The chemical problem at this site was how to cover a surface that mixed aromatic and aliphatic side chains with acidic and basic ones. Oily groups favor burial, whereas charged groups need either water or a suitable partner. The target was an HTH cro/C1-type domain-containing protein from Alphaproteobacteria, and the binder was an 81-residue minibinder.

Target sequence: MQNKSKSQTTTNPDWLHNSHAGELLLSEFMEPLGMDAAALAKALGVSARQIQAVIDGDADMDADLDLRLARYFRMSEGFFLGLQLDYELLEAKRVLNGELDRIVPRAA

Starting binder: SSAILSSDYFEGVVFVRFKVSGHYILLRLELDPELSIEEQREVFQEDGKEIVELIKEKNPDIDVEKLEEAVEEAIEIAVNQ

In silico complex, binder last:
């Protein structure tokens, strides 16, 4: 049986399309390392309250946090912020519910 | 042009973000240190078929050909990271 450790981005469709960046921070970075919000906050020099709010989806992933996370986890600058961008665009498209179809693209 | 938005590596996992038909996909590709590049590619190509089918099931409006291309590109990124 093919195990989950190889290619698993599509086994939970909710996190593929609507996952807040904090959910991915928790599931793909913190949990594999056994880190809680307090431990990560200490490593990043931010408050545990900020980290908890982000992983709960109550606060946004922003550029300041992205840069701290990128430094700590050795990720590219913009990786975590990009996850937030993807989430926000998907949520906005859902709310717009086809309204964009009324905008005619400018001719190239 | 490529659907790939970005790629990164963390603790044996390659993350590839891409966009197809208005859907943002994060593909998680976990490398097996016991495999050669060619063996890893073959595993990911086989897993990729299953992943494409799951994505199609959840996103019936998706351009399957573009999705397959993006997944194959992501696999090449991962095995060459």
């Amino acid at each position: 049986m093919q195990n989950k450790s190889k290619s698993q981005t599509t086994t939970n469709p909710d996190w593929l399309h609507n996952s807040h960046a904090g959910e991915l921070l928790l599931s793909e970075f913190m949990e594999p390392l056994g880190m809680d919000a307090a431990a990560l906050a200490k490593a990043l020099g931010v408050s545990a309250r900020q980290i908890q709010a982000v992983i709960d989806g109550d606060a946004d992933m922003d550029a300041d946090l992205d840069l701290r996370l990128a430094r700590y986890f050795r990720m590219s600058e913009g990786f975590f912020l990009g996850l937030q961008l993807d989430y926000e665009l998907l949520e906005a498209k859902r709310v717009l519910n086809g309204e964009l179809d009324r905008i005619v693209p400018r001719a190239a | 042009s490529s659907a790939i938005l970005s790629s990164d590596y963390f603790e044996g996992v390659v993350f590839v973000r891409f966009k197809v038909s208005g859907h943002y996909i994060l593909l998680r590709l976990e490398l097996d240190p016991e495999l050669s590049i060619e063996e890893q590619r073959e595993v990911f190509q086989e897993d990729g078929k299953e992943i494409v089918e799951l994505i199609k099931e959840k996103n019936p409006d998706i351009d399957v050909e573009k999705l397959e291309e993006a997944v194959e590109e992501a696999i090449e990124i991962a095995v060459n990271q």

All structures and effects on binding described here came from computational prediction, not measurement. Each variant was made from the current lead, initially the starting binder, and compared with it.

## Variant 1: Phe15 to Asn

Mutating Phe15 to Asn was predicted to destabilize the complex severely. From the binder's second strand, the phenyl ring had rested against target Glu28, Phe29 and Phe79, and with asparagine the binder could not be placed reliably. A small polar amide was probably a poor substitute for a ring buried among aromatic neighbors.

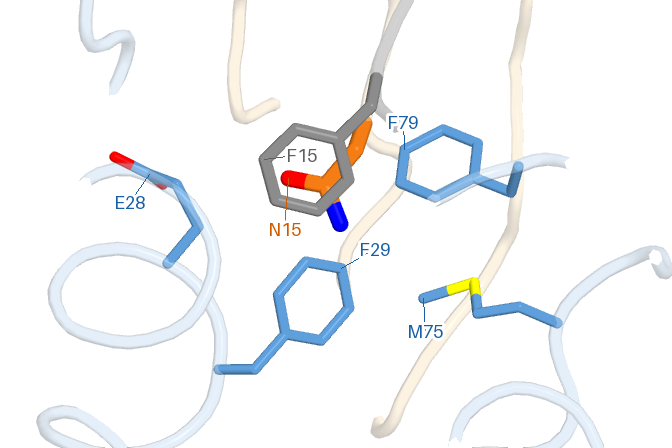
Phe15 to Asn, with the old side chain in gray, the new one in orange, and target Glu28, Phe29, Met75 and Phe79 in blue. Only one of the repeated predictions is pictured each time, with dashes for its possible hydrogen bonds; the text counts only contacts that most of the models share.

## Variant 2: Gly22 to Leu

Gly22 to Leu scored far below the current lead. This binder loop residue had only grazed target Leu90 and Lys93, and the variant gave no trustworthy bound arrangement. There may have been no room for a side chain, or the loop may have needed backbone angles that glycine adopts most easily.

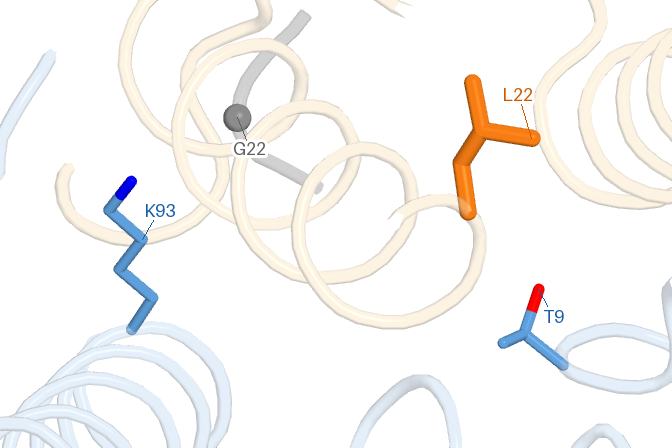
Gly22 to Leu, overlaid on the earlier pose, near target Thr9 and Lys93.

## Variant 3: Gly22 to Val

With Gly22 to Val, predicted binding was much weaker. The loop's light contact with target Leu90 and Lys93 again gave way to an uncertain complex. Valine is smaller than leucine but restricts the backbone more, so both crowding and loop strain remained plausible.

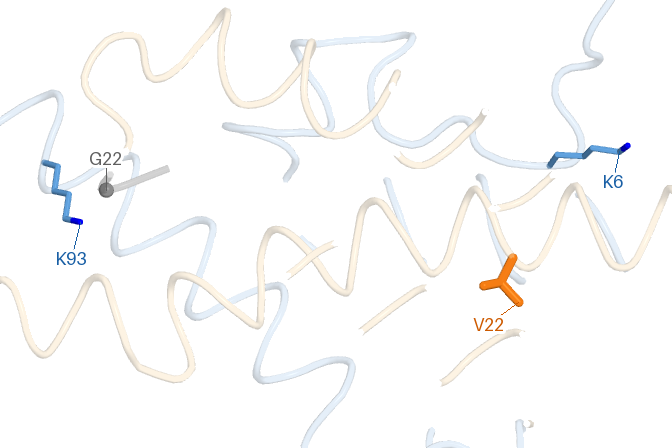
Gly22 to Val, superimposed on the earlier pose, with target Lys6 and Lys93.

## Variant 4: Tyr24 to Thr

Tyr24 to Thr was predicted to be roughly neutral and was not kept. On the binder's third strand, tyrosine had lain against target Asp86, Leu89 and Leu90. Threonine reached only Asp86, and the binder shifted. The ring's contacts with the leucines apparently added little, or the movement compensated for their loss.

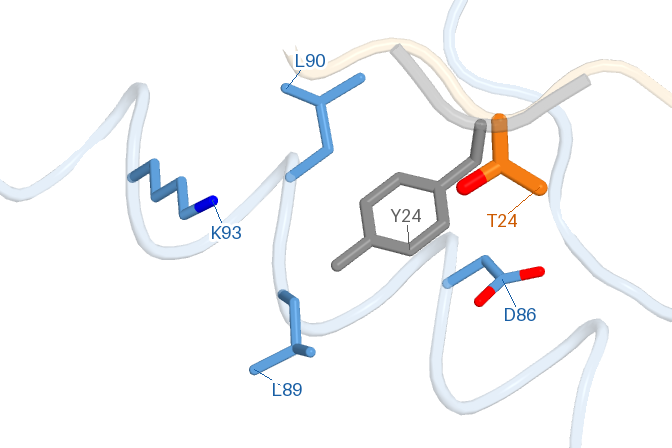
Tyr24 to Thr beside target Asp86, Leu89, Leu90 and Lys93.

## Variant 5: Leu26 to Ala

Changing Leu26 to Ala was predicted to impair binding. This third-strand leucine had touched target Trp15 and Leu24, of which alanine kept only Trp15. The binder moved and formed new hydrogen bonds, from the Ala26 backbone to target Thr11 and from other positions to target Thr10 and Ser7. These seemingly did not repay the lost hydrophobic burial.

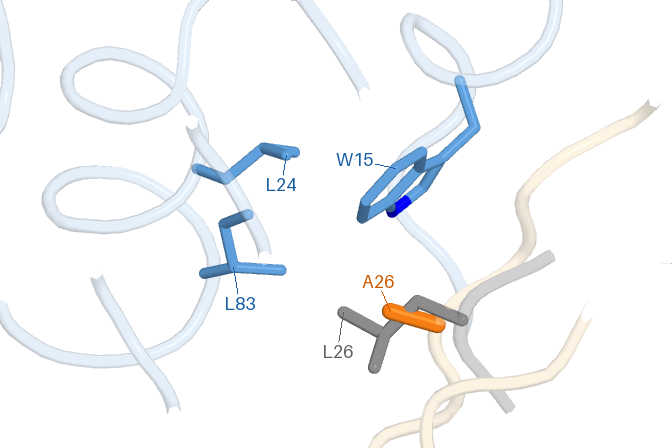
Leu26 to Ala with target Trp15, Leu24 and Leu83.

## Variant 6: Leu26 to Met

Leu26 to Met scored about level with the current lead, so leucine stayed. In a shifted pose, methionine traded target Trp15 and Leu24 for Leu16, Phe79 and Leu83, and its backbone hydrogen-bonded to that of Leu16. Binder Arg17 meanwhile lost its hydrogen bond to target Gly82. Taken with alanine, this suggested that position 26 needed hydrophobic bulk but allowed some freedom of shape.

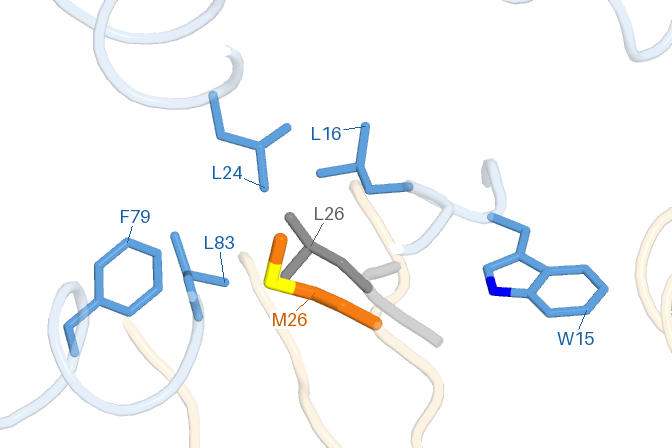
Leu26 to Met among target Trp15, Leu16, Leu24, Phe79 and Leu83.

## Variant 7: Asp8 to Trp

Asp8 to Trp was predicted to be strongly deleterious. On the binder's first strand, aspartate had contacted target Met75, Ser76 and Phe79 and hydrogen-bonded to the serine's side chain and backbone. Tryptophan yielded no dependable model of the complex. This variant alone could not distinguish lost hydrogen bonds from excessive bulk as the cause.

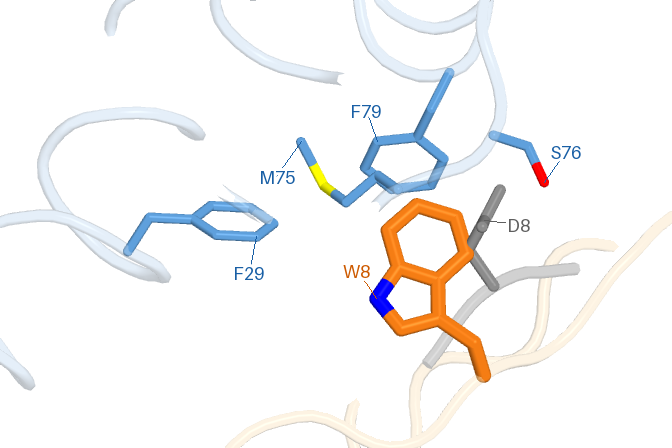
Asp8 to Trp next to target Phe29, Met75, Ser76 and Phe79.

## Variant 8: Ala3 to Tyr

Ala3 to Tyr was predicted to improve binding, and this variant became the current lead. Neither residue, in a loop near the binder's N-terminus, made persistent contact with the target, so the contacts did not explain the gain.

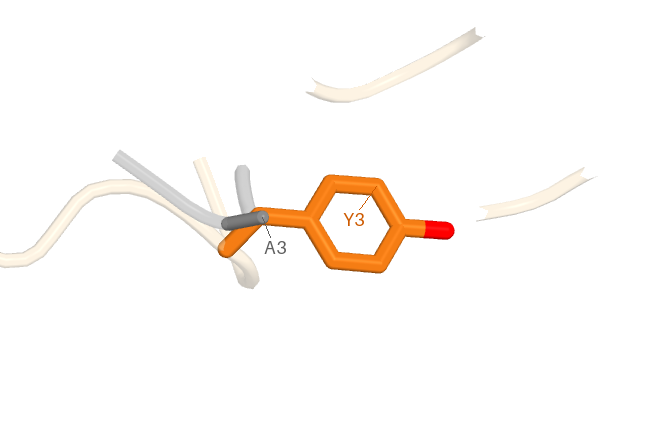
Ala3 to Tyr, with no target residue close enough to be drawn.

## Variant 9: Tyr24 to Pro

Tyr24 to Pro left predicted binding essentially unchanged and was not carried forward. Proline still touched target Asp86 and Leu90 but lost Leu89. Since proline lacks a backbone NH and often disrupts strands, this tolerance was notable. As with threonine, the aromatic ring appeared dispensable.

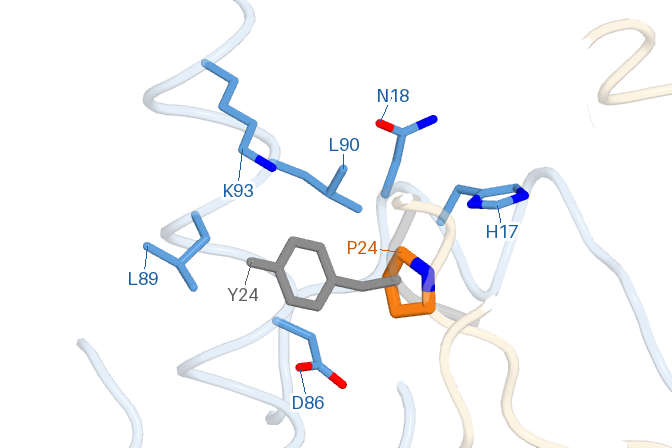
Tyr24 to Pro with target His17, Asn18, Asp86, Leu89, Leu90 and Lys93.

## Variant 10: Leu27 to Phe

The Leu27 to Phe variant scored about the same as the current lead and did not replace it. This third-strand leucine had no consistent target partner, whereas phenylalanine met target Thr11. The binder also shifted, bringing its Ile51 against target Thr11 and its Ile55 against target Leu16. Extra contacts thus did not guarantee a better design.

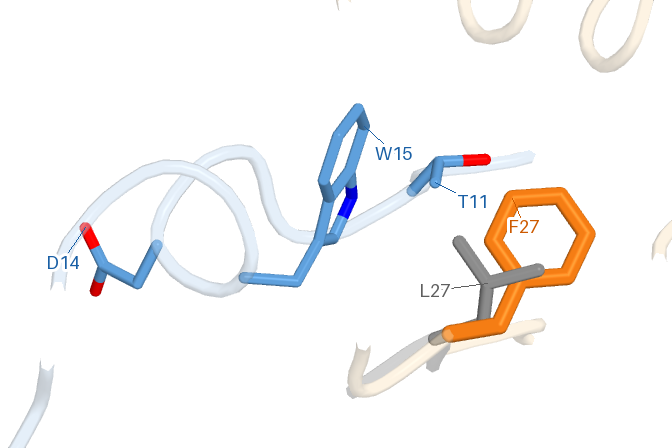
Leu27 to Phe near target Thr11, Asp14 and Trp15.

## Variant 11: Phe44 to Tyr

Phe44 to Tyr was predicted to be neutral, and phenylalanine was retained. The original ring, in the binder's first helix, had made no lasting target contact, and tyrosine only brushed target Thr9. The added hydroxyl presumably found little to interact with.

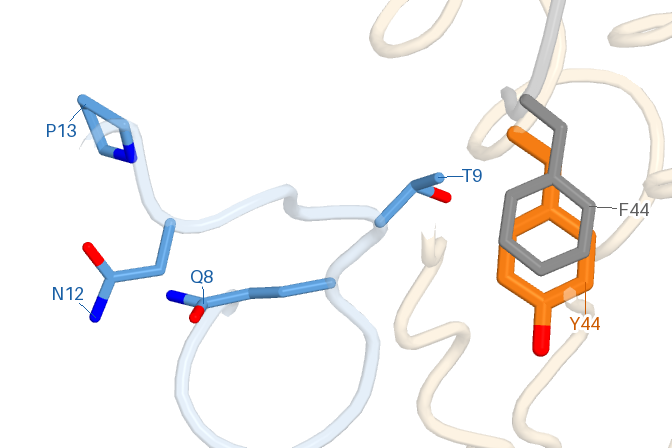
Phe44 to Tyr alongside target Gln8, Thr9, Asn12 and Pro13.

## Variant 12: Arg28 to Tyr

Predicted binding was far weaker after mutating Arg28 to Tyr. The arginine, on the binder's third strand, had formed a salt bridge with target Glu28. Tyrosine instead lay against target Lys6, Leu24 and Glu28, with a backbone hydrogen bond to Lys6.

The repositioned binder gained contacts elsewhere, but its Phe15, Arg17 and Tyr24 lost their packing against target Glu28, Leu83 and Asp86, respectively. The charge pair had probably helped hold the sheet in place, a job that a neutral ring could not take over.

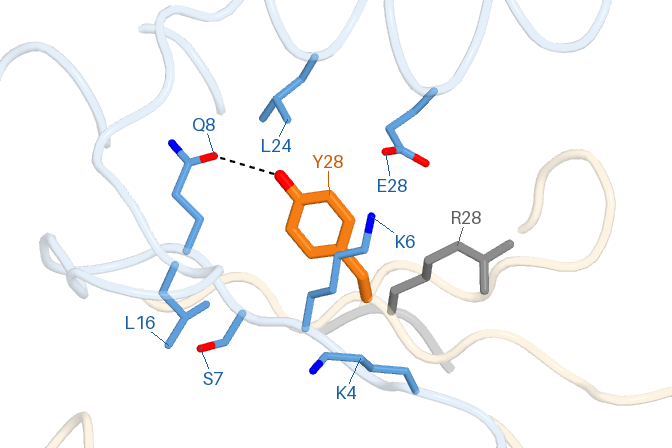
Arg28 to Tyr with target residues including Lys6, Leu16, Leu24 and Glu28.

## Variant 13: Arg17 to Ser

Arg17 to Ser was predicted to destabilize the complex greatly. From the binder's second strand, arginine had formed a salt bridge with target Asp86, hydrogen-bonded to the Gly82 backbone, and leaned on Gly82 and Leu83. With serine, no convincing binding mode emerged. It was likely too short to reach those partners, and it offered the aspartate no countercharge.

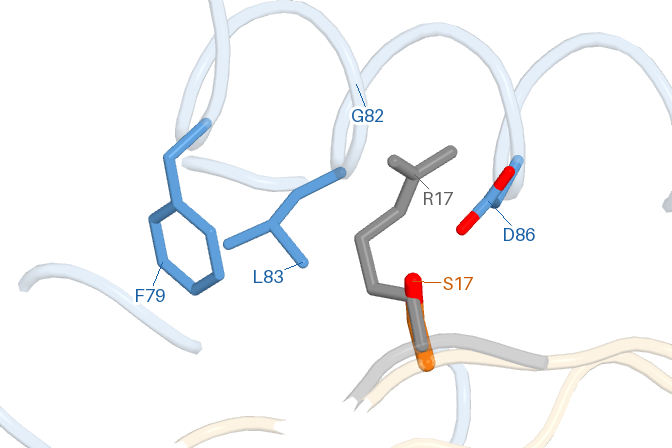
Arg17 to Ser, laid onto the earlier pose, with target Phe79, Gly82, Leu83 and Asp86.

## Variant 14: Asp8 to Leu

Asp8 to Leu was predicted to stabilize the complex, and it joined Tyr3 in the current lead. Leucine gave up the hydrogen bonds to target Ser76 while staying against Met75 and Phe79. As the pose adjusted, binder Phe15 gained target Leu24, binder Leu26 exchanged target Leu24 for Phe79, and binder Glu30 gained a backbone hydrogen bond to target Asn12.

Leucine probably suited these oily neighbors better than a carboxylate, which is costly to remove from water. Because the Ser76 hydrogen bonds proved expendable, size or shape became the likelier explanation for the tryptophan result.

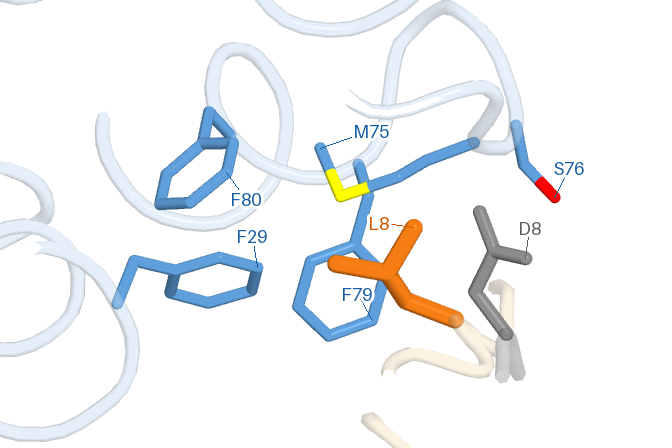
Asp8 to Leu amid target Phe29, Met75, Ser76, Phe79 and Phe80.

## Variant 15: Glu30 to Asp

Glu30 to Asp scored far below the current lead. This third-strand position exchanged its backbone hydrogen bond to target Asn12 for backbone pairing and packing with target Thr10. The binder moved, its Phe15 and Ile25 lost target Leu16 and Trp15, respectively, and its Leu26 lost a backbone hydrogen bond to target Leu16. With the charge unchanged, the damage plausibly came from a different alignment of the strand along the target.

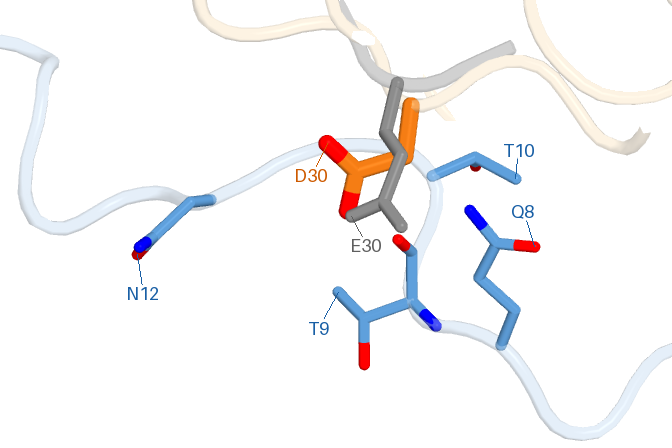
Glu30 to Asp beside target Gln8, Thr9, Thr10 and Asn12.

## Variant 16: Leu29 to Tyr

The Leu29 to Tyr mutation was predicted to be deleterious. Leucine, on the binder's third strand, had rested on target Pro13, whereas tyrosine found no stable target contact. The longer, more polar side chain may not have fitted against the proline ring.

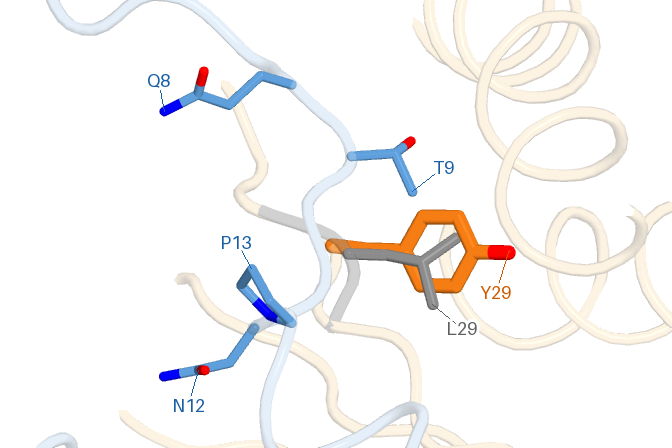
Leu29 to Tyr near target Gln8, Thr9, Asn12 and Pro13.

## Variant 17: Ile55 to Met

Ile55 to Met gave weaker predicted binding. Both side chains reached target Trp15 from the binder's first helix, but with methionine the pose changed. Target Leu16 lost its packing with binder Phe15 and Leu26, as well as its backbone hydrogen bond to Leu26. Branched isoleucine may have supported this target strand more firmly than flexible methionine.

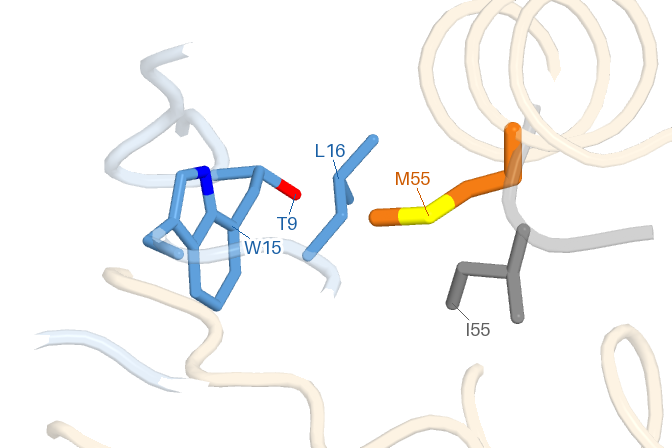
Ile55 to Met with target Thr9, Trp15 and Leu16.

## Variant 18: Tyr24 to Leu

Mutating Tyr24 to Leu was predicted to impair binding severely. Leucine kept target Asp86 and Leu90 and lost Leu89, just as the tolerated proline had, so the local contacts did not explain the result. The binder also shifted, losing packing against target Trp15 and Leu16 and the backbone hydrogen bond to Leu16. That disruption was a likelier cause, although threonine and proline had been tested in earlier leads and were not strictly comparable.

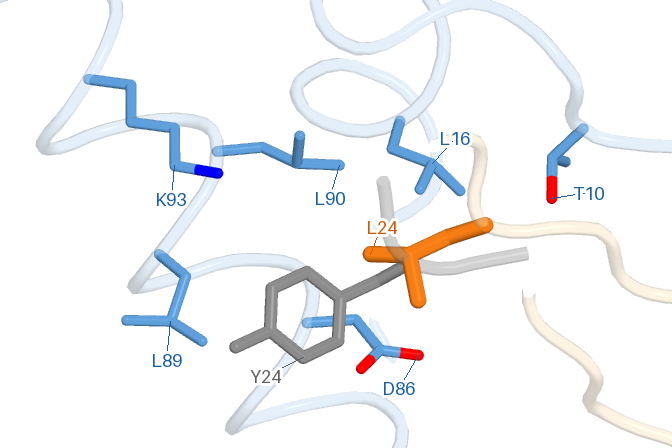
Tyr24 to Leu with target Thr10, Leu16, Asp86, Leu89, Leu90 and Lys93.

## The resulting design and the target's preferences

The best design carried Ala3 to Tyr and Asp8 to Leu. It scored far above the starting binder, and its interface was predicted with confidence.

Final binder: SSYILSSLYFEGVVFVRFKVSGHYILLRLELDPELSIEEQREVFQEDGKEIVELIKEKNPDIDVEKLEEAVEEAIEIAVNQ

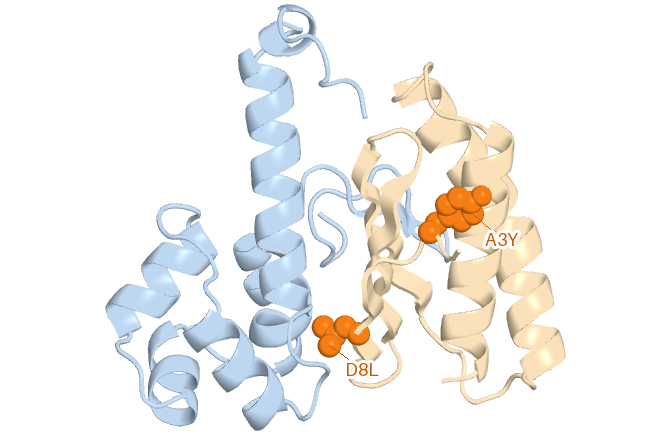
The whole final complex, with the target in pale blue, the binder in pale orange, and binder Tyr3 and Leu8 as orange spheres.

The predictions favored a sheet with a hydrophobic face, formed by binder Leu8, Phe10, Phe15 and Leu26, over the patch around target Phe29, Met75 and Phe79. Position 8 did best with a medium aliphatic side chain, position 15 with its aromatic ring, and position 26 with leucine or methionine, while Phe10 went untested. Long cationic side chains complemented the nearby acids, with binder Arg17 meeting target Asp86 and binder Arg28 meeting target Glu28.

They also favored backbone pairing of binder Leu26 and Arg28 with target Leu16 and Asp14. Branched hydrophobic residues flanked this pairing, with binder Leu29 on target Pro13 and binder Ile55 on target Trp15. Glycine was preferred at binder position 22, as was tyrosine at position 3, though the contacts gave no reason for the latter.

On the binder, the predictions argued against shrinking the central hydrophobic residues, replacing either of those arginines, placing tryptophan at position 8, or adding bulk at position 22. They also disfavored aspartate at 30, methionine at 55 and leucine at 24, modest-looking mutations that each came with lost backbone pairing to target Leu16.